# A minibinder at the surface of ribonuclease P protein subunit p14

The target was ribonuclease P protein subunit p14 from Gadoidei.

Target sequence: MQPAIFERVVVKNSPVYQYMKVSLVLEHVQTKLTAVELKHLITTGLKSLYGEVGAAFPFDLLTFEEDTLTAVLRVYSRGLVRLWSSLTLLGFFQQQRCAFRVLQVSPYLLSLTGNSRDLTLD

Starting binder sequence: GSSDSDETEIRILAIEIRELQRALAIIIEEAARADDPEERKALIKIAKRIEKRLEELKEELEKYRRSQ

Modelled complex:
């Protein structure tokens, strides 16, 4: 069982948001992808799995590094599994095979951007 | 050539399979914790879609092995 990111026994209030750090791996390494195109791809995955209503559930693209195709997404906690499943079921982009790697999931943004800085008192 | 393209597709298929396996584990865990029967049913449905996709990808990967 993964660490207590979803553990509810100890915490009185569930976190409102979850943050996902992901990277997109593409067959053609020279393919350029903008933040708008990435958001559209993810939205297409949500639509494909959950229909037009499910695609209306918002997620935020907080950061995107075009050189590494690495992004940080924000989503309501209850939408995490929906987003996660949509990302992992996406297998094609512009007629080339692709895969999303889910690198990290946390209710705390700082654990994604600063690595695990557990020594920091915040 | 096509051999280099196949190796790249095989590598990406392997990544997708691994990520789907990880997602499946998380979804099964969430389904086990769900108190709402409708939420649990929805999570199980997603898990079944992932299992089917995993079977498809593993078959596709095996076809590359046979053609090699």
């Amino acid at each position: 069982m993964q660490p207590a990111i979803f553990e509810r026994v100890v915490v009185k209030n569930s976190p409102v948001y979850q943050y996902m750090k992901v990277s997109l791996v593409l067959e053609h390494v020279q393919t350029k992808l903008t933040a708008v195109e990435l958001k559209h791809l993810i939205t297409t995955g949500l639509k494909s799995l959950y229909g037009e209503v499910g695609a209306a559930f918002p997620f935020d693209l907080l950061t995107f590094e075009e050189d590494t195709l690495t992004a940080v997404l924000r989503v309501y906690s209850r939408g995490l599994v929906r987003l996660w499943s949509s990302l992992t079921l996406l297998g094609f982009f512009q007629q080339q095979r692709c895969a999303f790697r889910v690198l990290q999931v946390s209710p705390y943004l700082l654990s994604l951007t600063g690595n695990s800085r557990d020594l920091t008192l915040d | 050539g096509s051999s280099d393209s196949d190796e790249t597709e095989i590598r990406i298929l392997a990544i997708e399979i691994r990520e789907l396996q990880r997602a499946l584990a998380i979804i099964i865990e969430e389904a086990a914790r769900a108190d709402d029967p409708e939420e649990r049913k929805a999570l199980i449905k997603i898990a079944k879609r992932i299992e089917k996709r995993l079977e498809e990808l593993k078959e596709e990967l095996e076809k590359y092995r046979r053609s090699q």

All structures and binding outcomes described here were computed predictions, not measurements.

## The first helix and the target's strands

The first variant combined T8L and E19R. Binder Thr8 had rested against target Glu27, while binder Glu19 lay against target Arg101 and hydrogen-bonded to the backbone of Val102. For this variant, predicted association was strongly disfavored relative to the starting design. No reliable binding position emerged. Arginine beside Arg101 may have been repelled, although T8L could also have contributed.

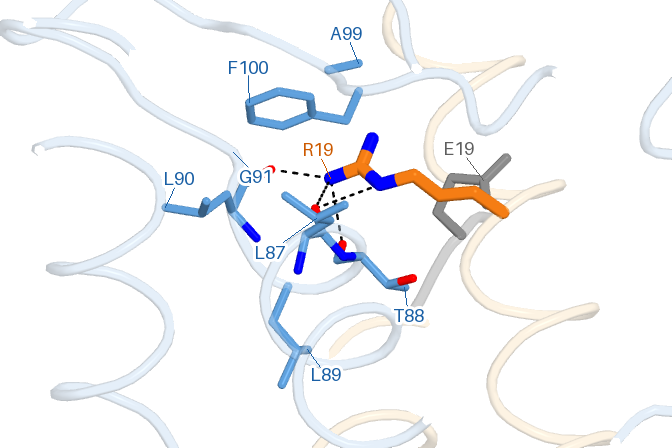
E19R near target Thr88, Ala99 and Phe100, with the old side chain gray, the new one orange and target residues blue. Each close-up shows one of several predicted models, with close polar atoms joined by dashes; the text counts only contacts that most of the models share.

S5Q and I15T changed binder Ser5, which grazed target Glu27, and binder Ile15, which lay across target Val25, Ala99 and Arg101. The pair was predicted to leave binding about as tight as before, and was not kept. Gln5 hydrogen-bonded to Glu27, while Thr15 retained Ala99 and Arg101 but lost Val25. The gain and loss may have offset each other.

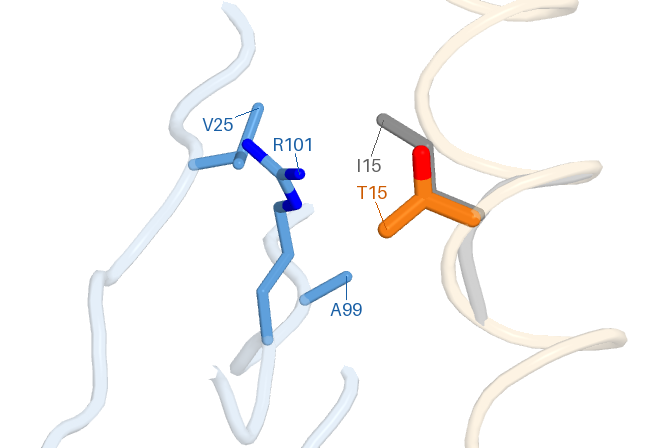
I15T beside target Val25, Ala99 and Arg101.

E9H, E19I, A23V and E60N came together. Besides Glu19, they replaced binder Glu9, near the like-charged target Glu27; binder Ala23, against target Thr88; and binder Glu60, salt-bridged to target Arg97. The computed verdict was a greatly impaired binder. The complex could not be placed with confidence. Isoleucine cannot make the side-chain hydrogen bond of Glu19, nor asparagine the salt bridge of Glu60, and either loss may have mattered.

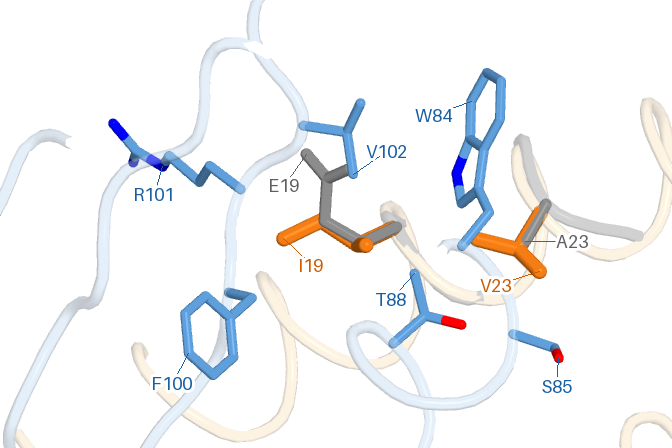
E19I and A23V, laid onto the earlier design's pose, near target Trp84, Thr88, Arg101 and Val102.

## Around target Tyr50, Leu89 and Arg97

I46K and E60V altered the binder's second helix, where Ile46 touched target Tyr50 and Glu60 paired with target Arg97. Modelled association was strongly disfavored relative to the start, which remained the best design so far. Lys46 still met Tyr50, but Val60 made no lasting contact. Binder Arg53 gained a hydrogen bond to the backbone of target Leu89, apparently too little to offset the lost salt bridge, the new charge at a nonpolar contact, or both.

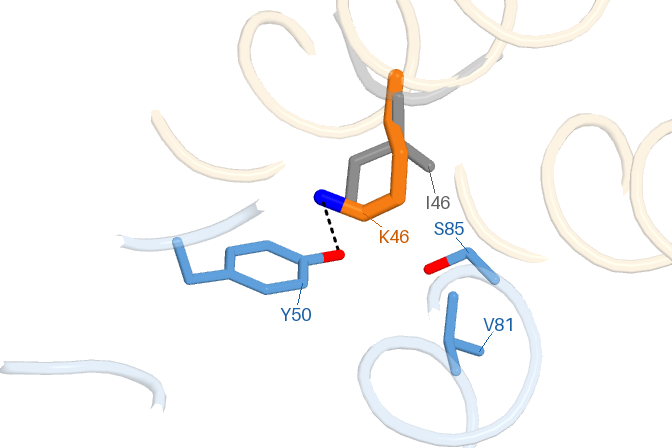
I46K beside target Tyr50, Val81 and Ser85.

T8M and E16R replaced binder Thr8, against target Glu27, and binder Glu16, which only skimmed the target from Thr88 to Gly91 and from Arg97 to Ala99. The pair was predicted to tighten binding, and this became the best design so far. Met8 kept the Glu27 contact. Arg16 lay against Gly91 and Ala99 and hydrogen-bonded to the backbone of target Leu89. A long hydrogen-bond donor plausibly suited this backbone better than an acid, despite the nearby Arg97, though neither mutation was tested alone.

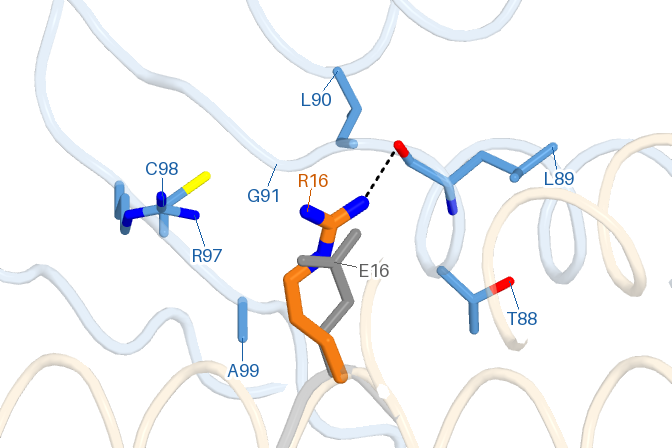
E16R among target Leu89, Gly91, Arg97 and Ala99.

S5T, R16V, E30S and E60L were made on that design. Binder Ser5 had grazed target Glu27, while binder Arg16, Glu30 and Glu60 engaged target Leu89, Val81 and Arg97, respectively. The predicted verdict was a severely impaired binder. Thr5 changed little, Val16 retained only target Ala99, and Ser30 and Leu60 scarcely reached their partners. Losing the backbone hydrogen bond and the salt bridge together was a likely cause.

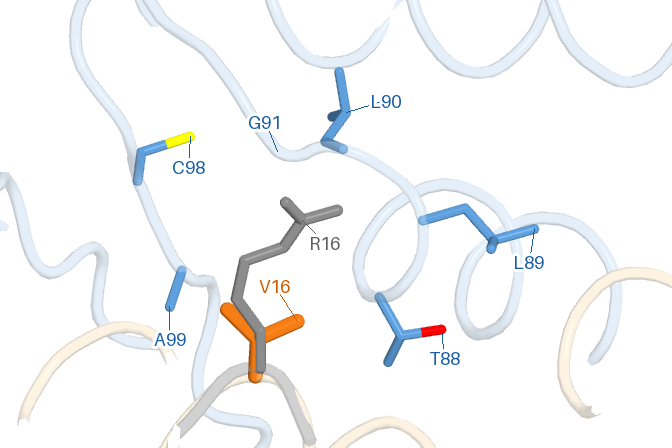
R16V near target Leu89, Gly91 and Ala99.

E9D and I46Y changed binder Glu9, by now salt-bridged to target Arg97, and binder Ile46, against target Leu49 and Tyr50. Predicted association was disfavored relative to the best design so far. The shorter Asp9 touched target Glu27 but lost Arg97. Tyr46 kept Tyr50, reached target Val81 and hydrogen-bonded to target Arg82, but left Leu49. The large ring may have shifted the binder, so that new contacts came at the expense of old ones.

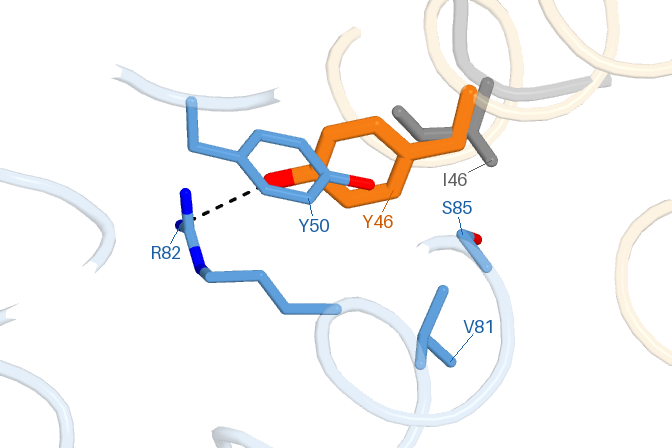
I46Y near target Tyr50, Val81 and Arg82, with the old binder laid onto the new pose.

## The Thr88 surface and its flanks

E19F and L20S replaced binder Glu19, which contacted target Thr88, Arg101 and the Val102 backbone, and binder Leu20, which covered target Thr88 and Leu89. The pair was expected to leave the binder holding less tightly. Phe19 spread over target Met20, Trp84, Leu87, Thr88, Phe100 and Val102, whereas Ser20 hardly reached Thr88. The aromatic packing apparently could not repay the loss of the leucine and of the hydrogen bonds from binder Glu19 and Arg16.

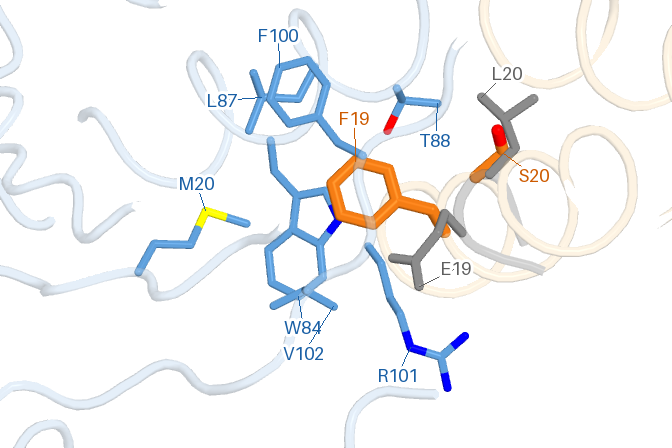
E19F and L20S among target Met20, Trp84, Thr88, Phe100 and Val102.

E29N and I46V changed binder Glu29, which had no stable partner on the target, and binder Ile46, against target Leu49 and Tyr50. The computed verdict was an equivalent binder, and the pair was not adopted. Asn29 stayed out of the interface and Val46 kept the same partners, suggesting that a smaller branched side chain sufficed.

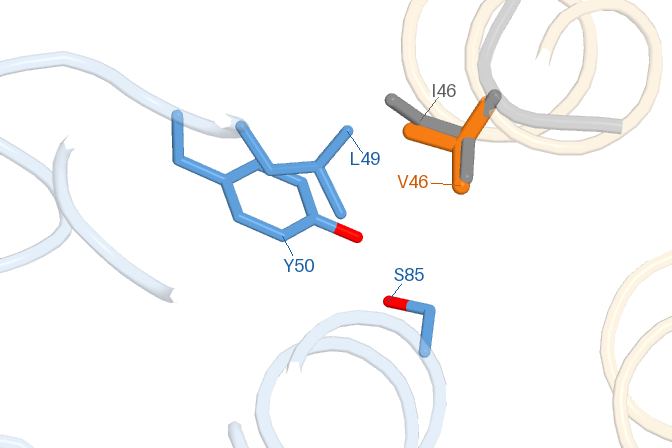
I46V beside target Leu49, Tyr50 and Ser85.

I15F, R16L, R53H and E60R spanned both helices. Binder Ile15 had covered target Val25, Ala99 and Arg101, binder Arg16 and Arg53 met target Leu89, and binder Glu60 paired with target Arg97. Modelled association was strongly disfavored relative to the best design so far. With no dependable arrangement of the complex, contacts could not explain the result. Crowding at position 15, a missing donor at 16 and repulsion at 60 were all possible.

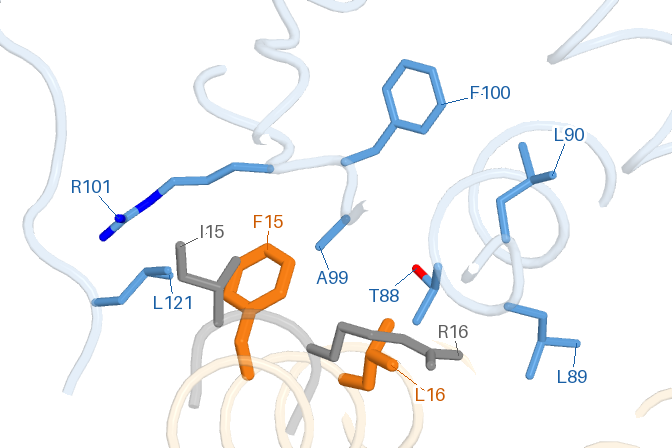
I15F and R16L near target Leu89, Ala99 and Arg101.

Next came E19R, L20S, A42E and I46V. Binder Glu19 and Leu20 shared target Thr88, binder Ala42 had no regular contact, and binder Ile46 met target Leu49 and Tyr50. The set was predicted to loosen binding. Val46 kept its partners, and Glu42 gained Tyr50 and a salt bridge to target Arg82. However, Ser20 only brushed Thr88, Arg19 retained just target Arg101, and neither it nor binder Arg22 bonded to the backbone of target Val102. These losses probably outweighed the gains.

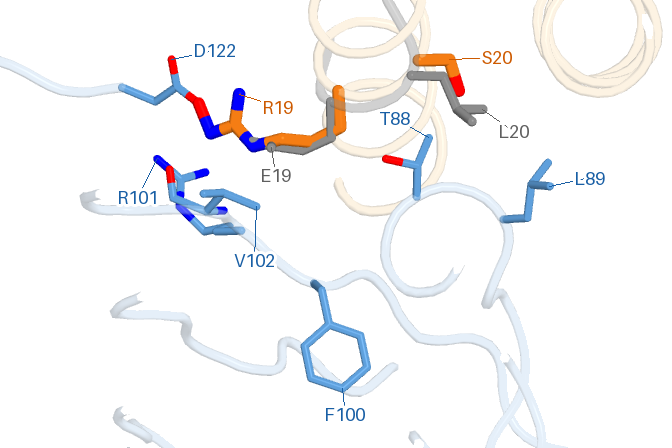
E19R and L20S near target Thr88, Leu89, Arg101 and Val102.

## The target helices bearing Leu49 and Ser85

S3K, K45R, I46V and R49I followed. Binder Ser3 and Lys45 had no persistent contacts, while binder Ile46 and Arg49 touched target Leu49, the former also meeting Tyr50. The predicted verdict was an improved binder, and all four mutations were carried forward. Arg45 hydrogen-bonded to the Leu49 backbone, binder Ile49 settled against target Leu89, Val46 kept the existing contacts, and Lys3 remained free. Since I46V had earlier appeared neutral, the new hydrogen bond and nonpolar contact were the likeliest contributors, though their shares could not be separated.

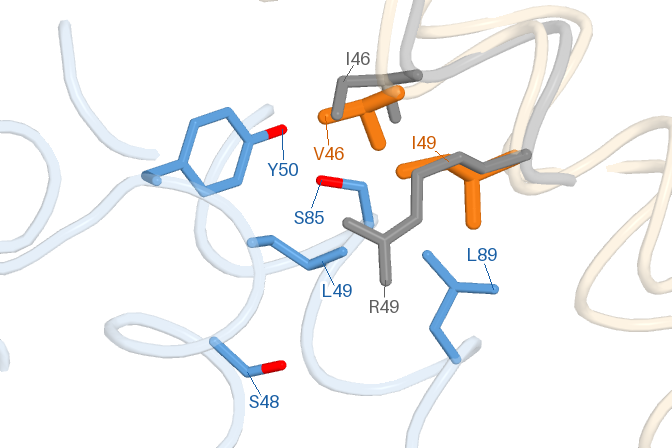
I46V and R49I beside target Leu49, Tyr50 and Leu89.

A23N and A42E replaced binder Ala23, against target Thr88, and the unengaged binder Ala42. Predicted association was on par with the best design so far, which was retained. Asn23 touched target Trp84 and hydrogen-bonded to Ser85 and Thr88, while Glu42 paired with target Arg82. Meanwhile, binder Glu39 lost its own bridge to Arg82, and binder Glu9 its bridge to target Arg97. The variant seemed to have traded interactions of similar worth.

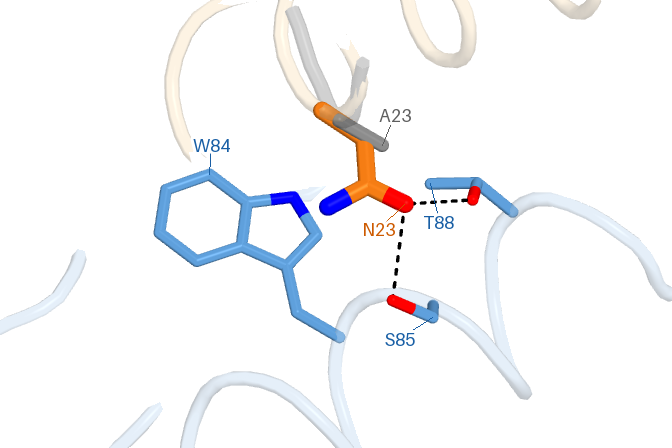
A23N beside target Trp84, Ser85 and Thr88.

## The strand face and the margins of the interface

R11Y, I12T, L13I and I15K changed a short stretch of the first helix. Binder Arg11 sat near target Arg101, and binder Leu13 grazed target Arg97. Binder Ile12 covered target Glu27, Arg97 and Cys98, and binder Ile15 covered target Val25, Ala99 and Arg101. The set was computed to leave binding far weaker. Tyr11, Thr12 and Ile13 made no lasting contacts, and Lys15 met only the like-charged Arg101. Replacing the isoleucines with polar residues probably released this end of the helix.

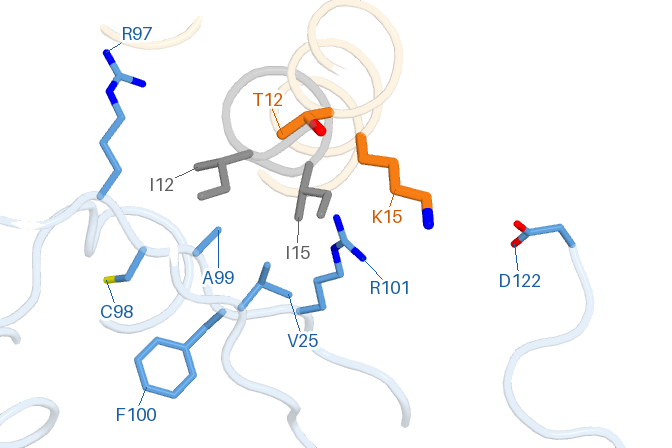
I15K and I12T near target Val25, Arg97, Cys98, Ala99 and Arg101.

E19P and R45P replaced binder Glu19 and Arg45, which hydrogen-bonded to the backbones of target Val102 and Leu49, respectively. The modelled verdict was an impaired binder. Pro19 touched target Thr88 and Asp122, Pro45 found no partner, and the hydrogen bonds disappeared. Proline also tends to disrupt helices, which may have added to the cost.

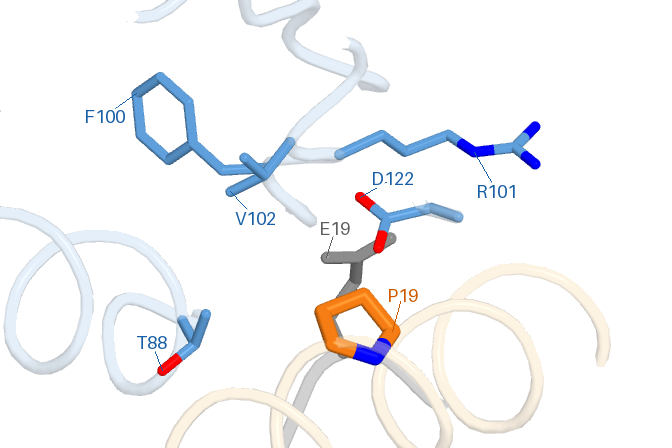
E19P near target Thr88, Arg101, Val102 and Asp122.

I12V and V46F changed binder Ile12, on target Glu27, Arg97 and Cys98, and binder Val46, on target Leu49 and Tyr50. Predicted association was strongly disfavored relative to the best design so far. Val12 lost Glu27, and although Phe46 kept its partners, neighboring Arg45 lost its hydrogen bond to Leu49. The ring may have displaced that neighbor, but these modest changes did not fully explain so large a decline.

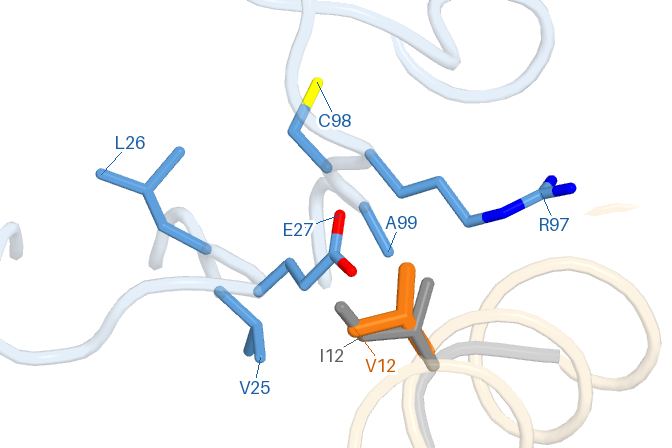
I12V beside target Glu27, Arg97 and Cys98.

S5A, L13A, I27V and E39R were combined. Binder Ser5 and Leu13 had skimmed target Glu27 and Arg97, respectively; binder Ile27 touched target Val81; and binder Glu39 paired with target Arg82. Binding was predicted to remain about as tight, and the variant was not kept. Ala13 lost contact, and the other new side chains only brushed the target, Arg39 doing so at Arg78. These marginal contacts, including the salt bridge, apparently contributed little.

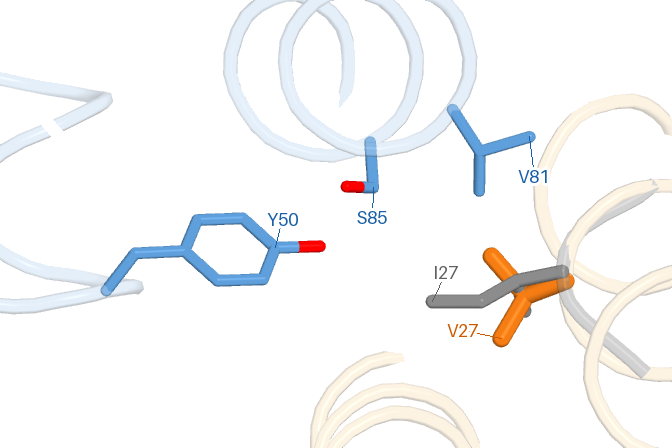
I27V near target Tyr50, Val81 and Ser85.

## The interface as a whole

The best design overall carried T8M and E16R together with S3K, K45R, I46V and R49I, and was predicted to bind far better than the start.

Final binder sequence: GSKDSDEMEIRILAIRIRELQRALAIIIEEAARADDPEERKALIRVAKIIEKRLEELKEELEKYRRSQ

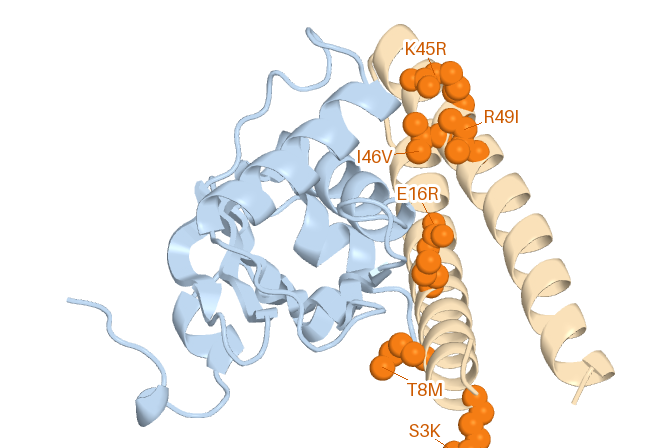
The final complex, with the target pale blue, the binder pale orange and side chains that differ from the start shown as orange spheres.

Because mutations always came in groups, the preferences of individual positions remained inferences. On the binder's first helix, the predictions favored isoleucines at 12 and 15 against the target's strands, although threonine was tolerated at 15, and leucine at 20 over target Thr88 and Leu89. They also favored side chains able to hydrogen-bond to the target's backbone: Arg16 to Leu89, and Glu19 and Arg22 to Val102.

On the second helix, they favored arginine at 45 reaching the backbone of target Leu49, a compact valine or isoleucine at 46, and isoleucine at 49 against target Leu89. Glutamate at 60 complemented target Arg97, and every variant that replaced it was predicted to bind far less well. Binder positions 5, 13, 27, 29 and 39 appeared more permissive.

The predictions argued against aromatic or charged residues at binder position 46, positive charge at 15 or 19 beside target Arg101, smaller side chains at 12, 16 or 20, and prolines within the helices. Above all, they favored preserving the central nonpolar packing and backbone hydrogen bonds over adding contacts at their expense.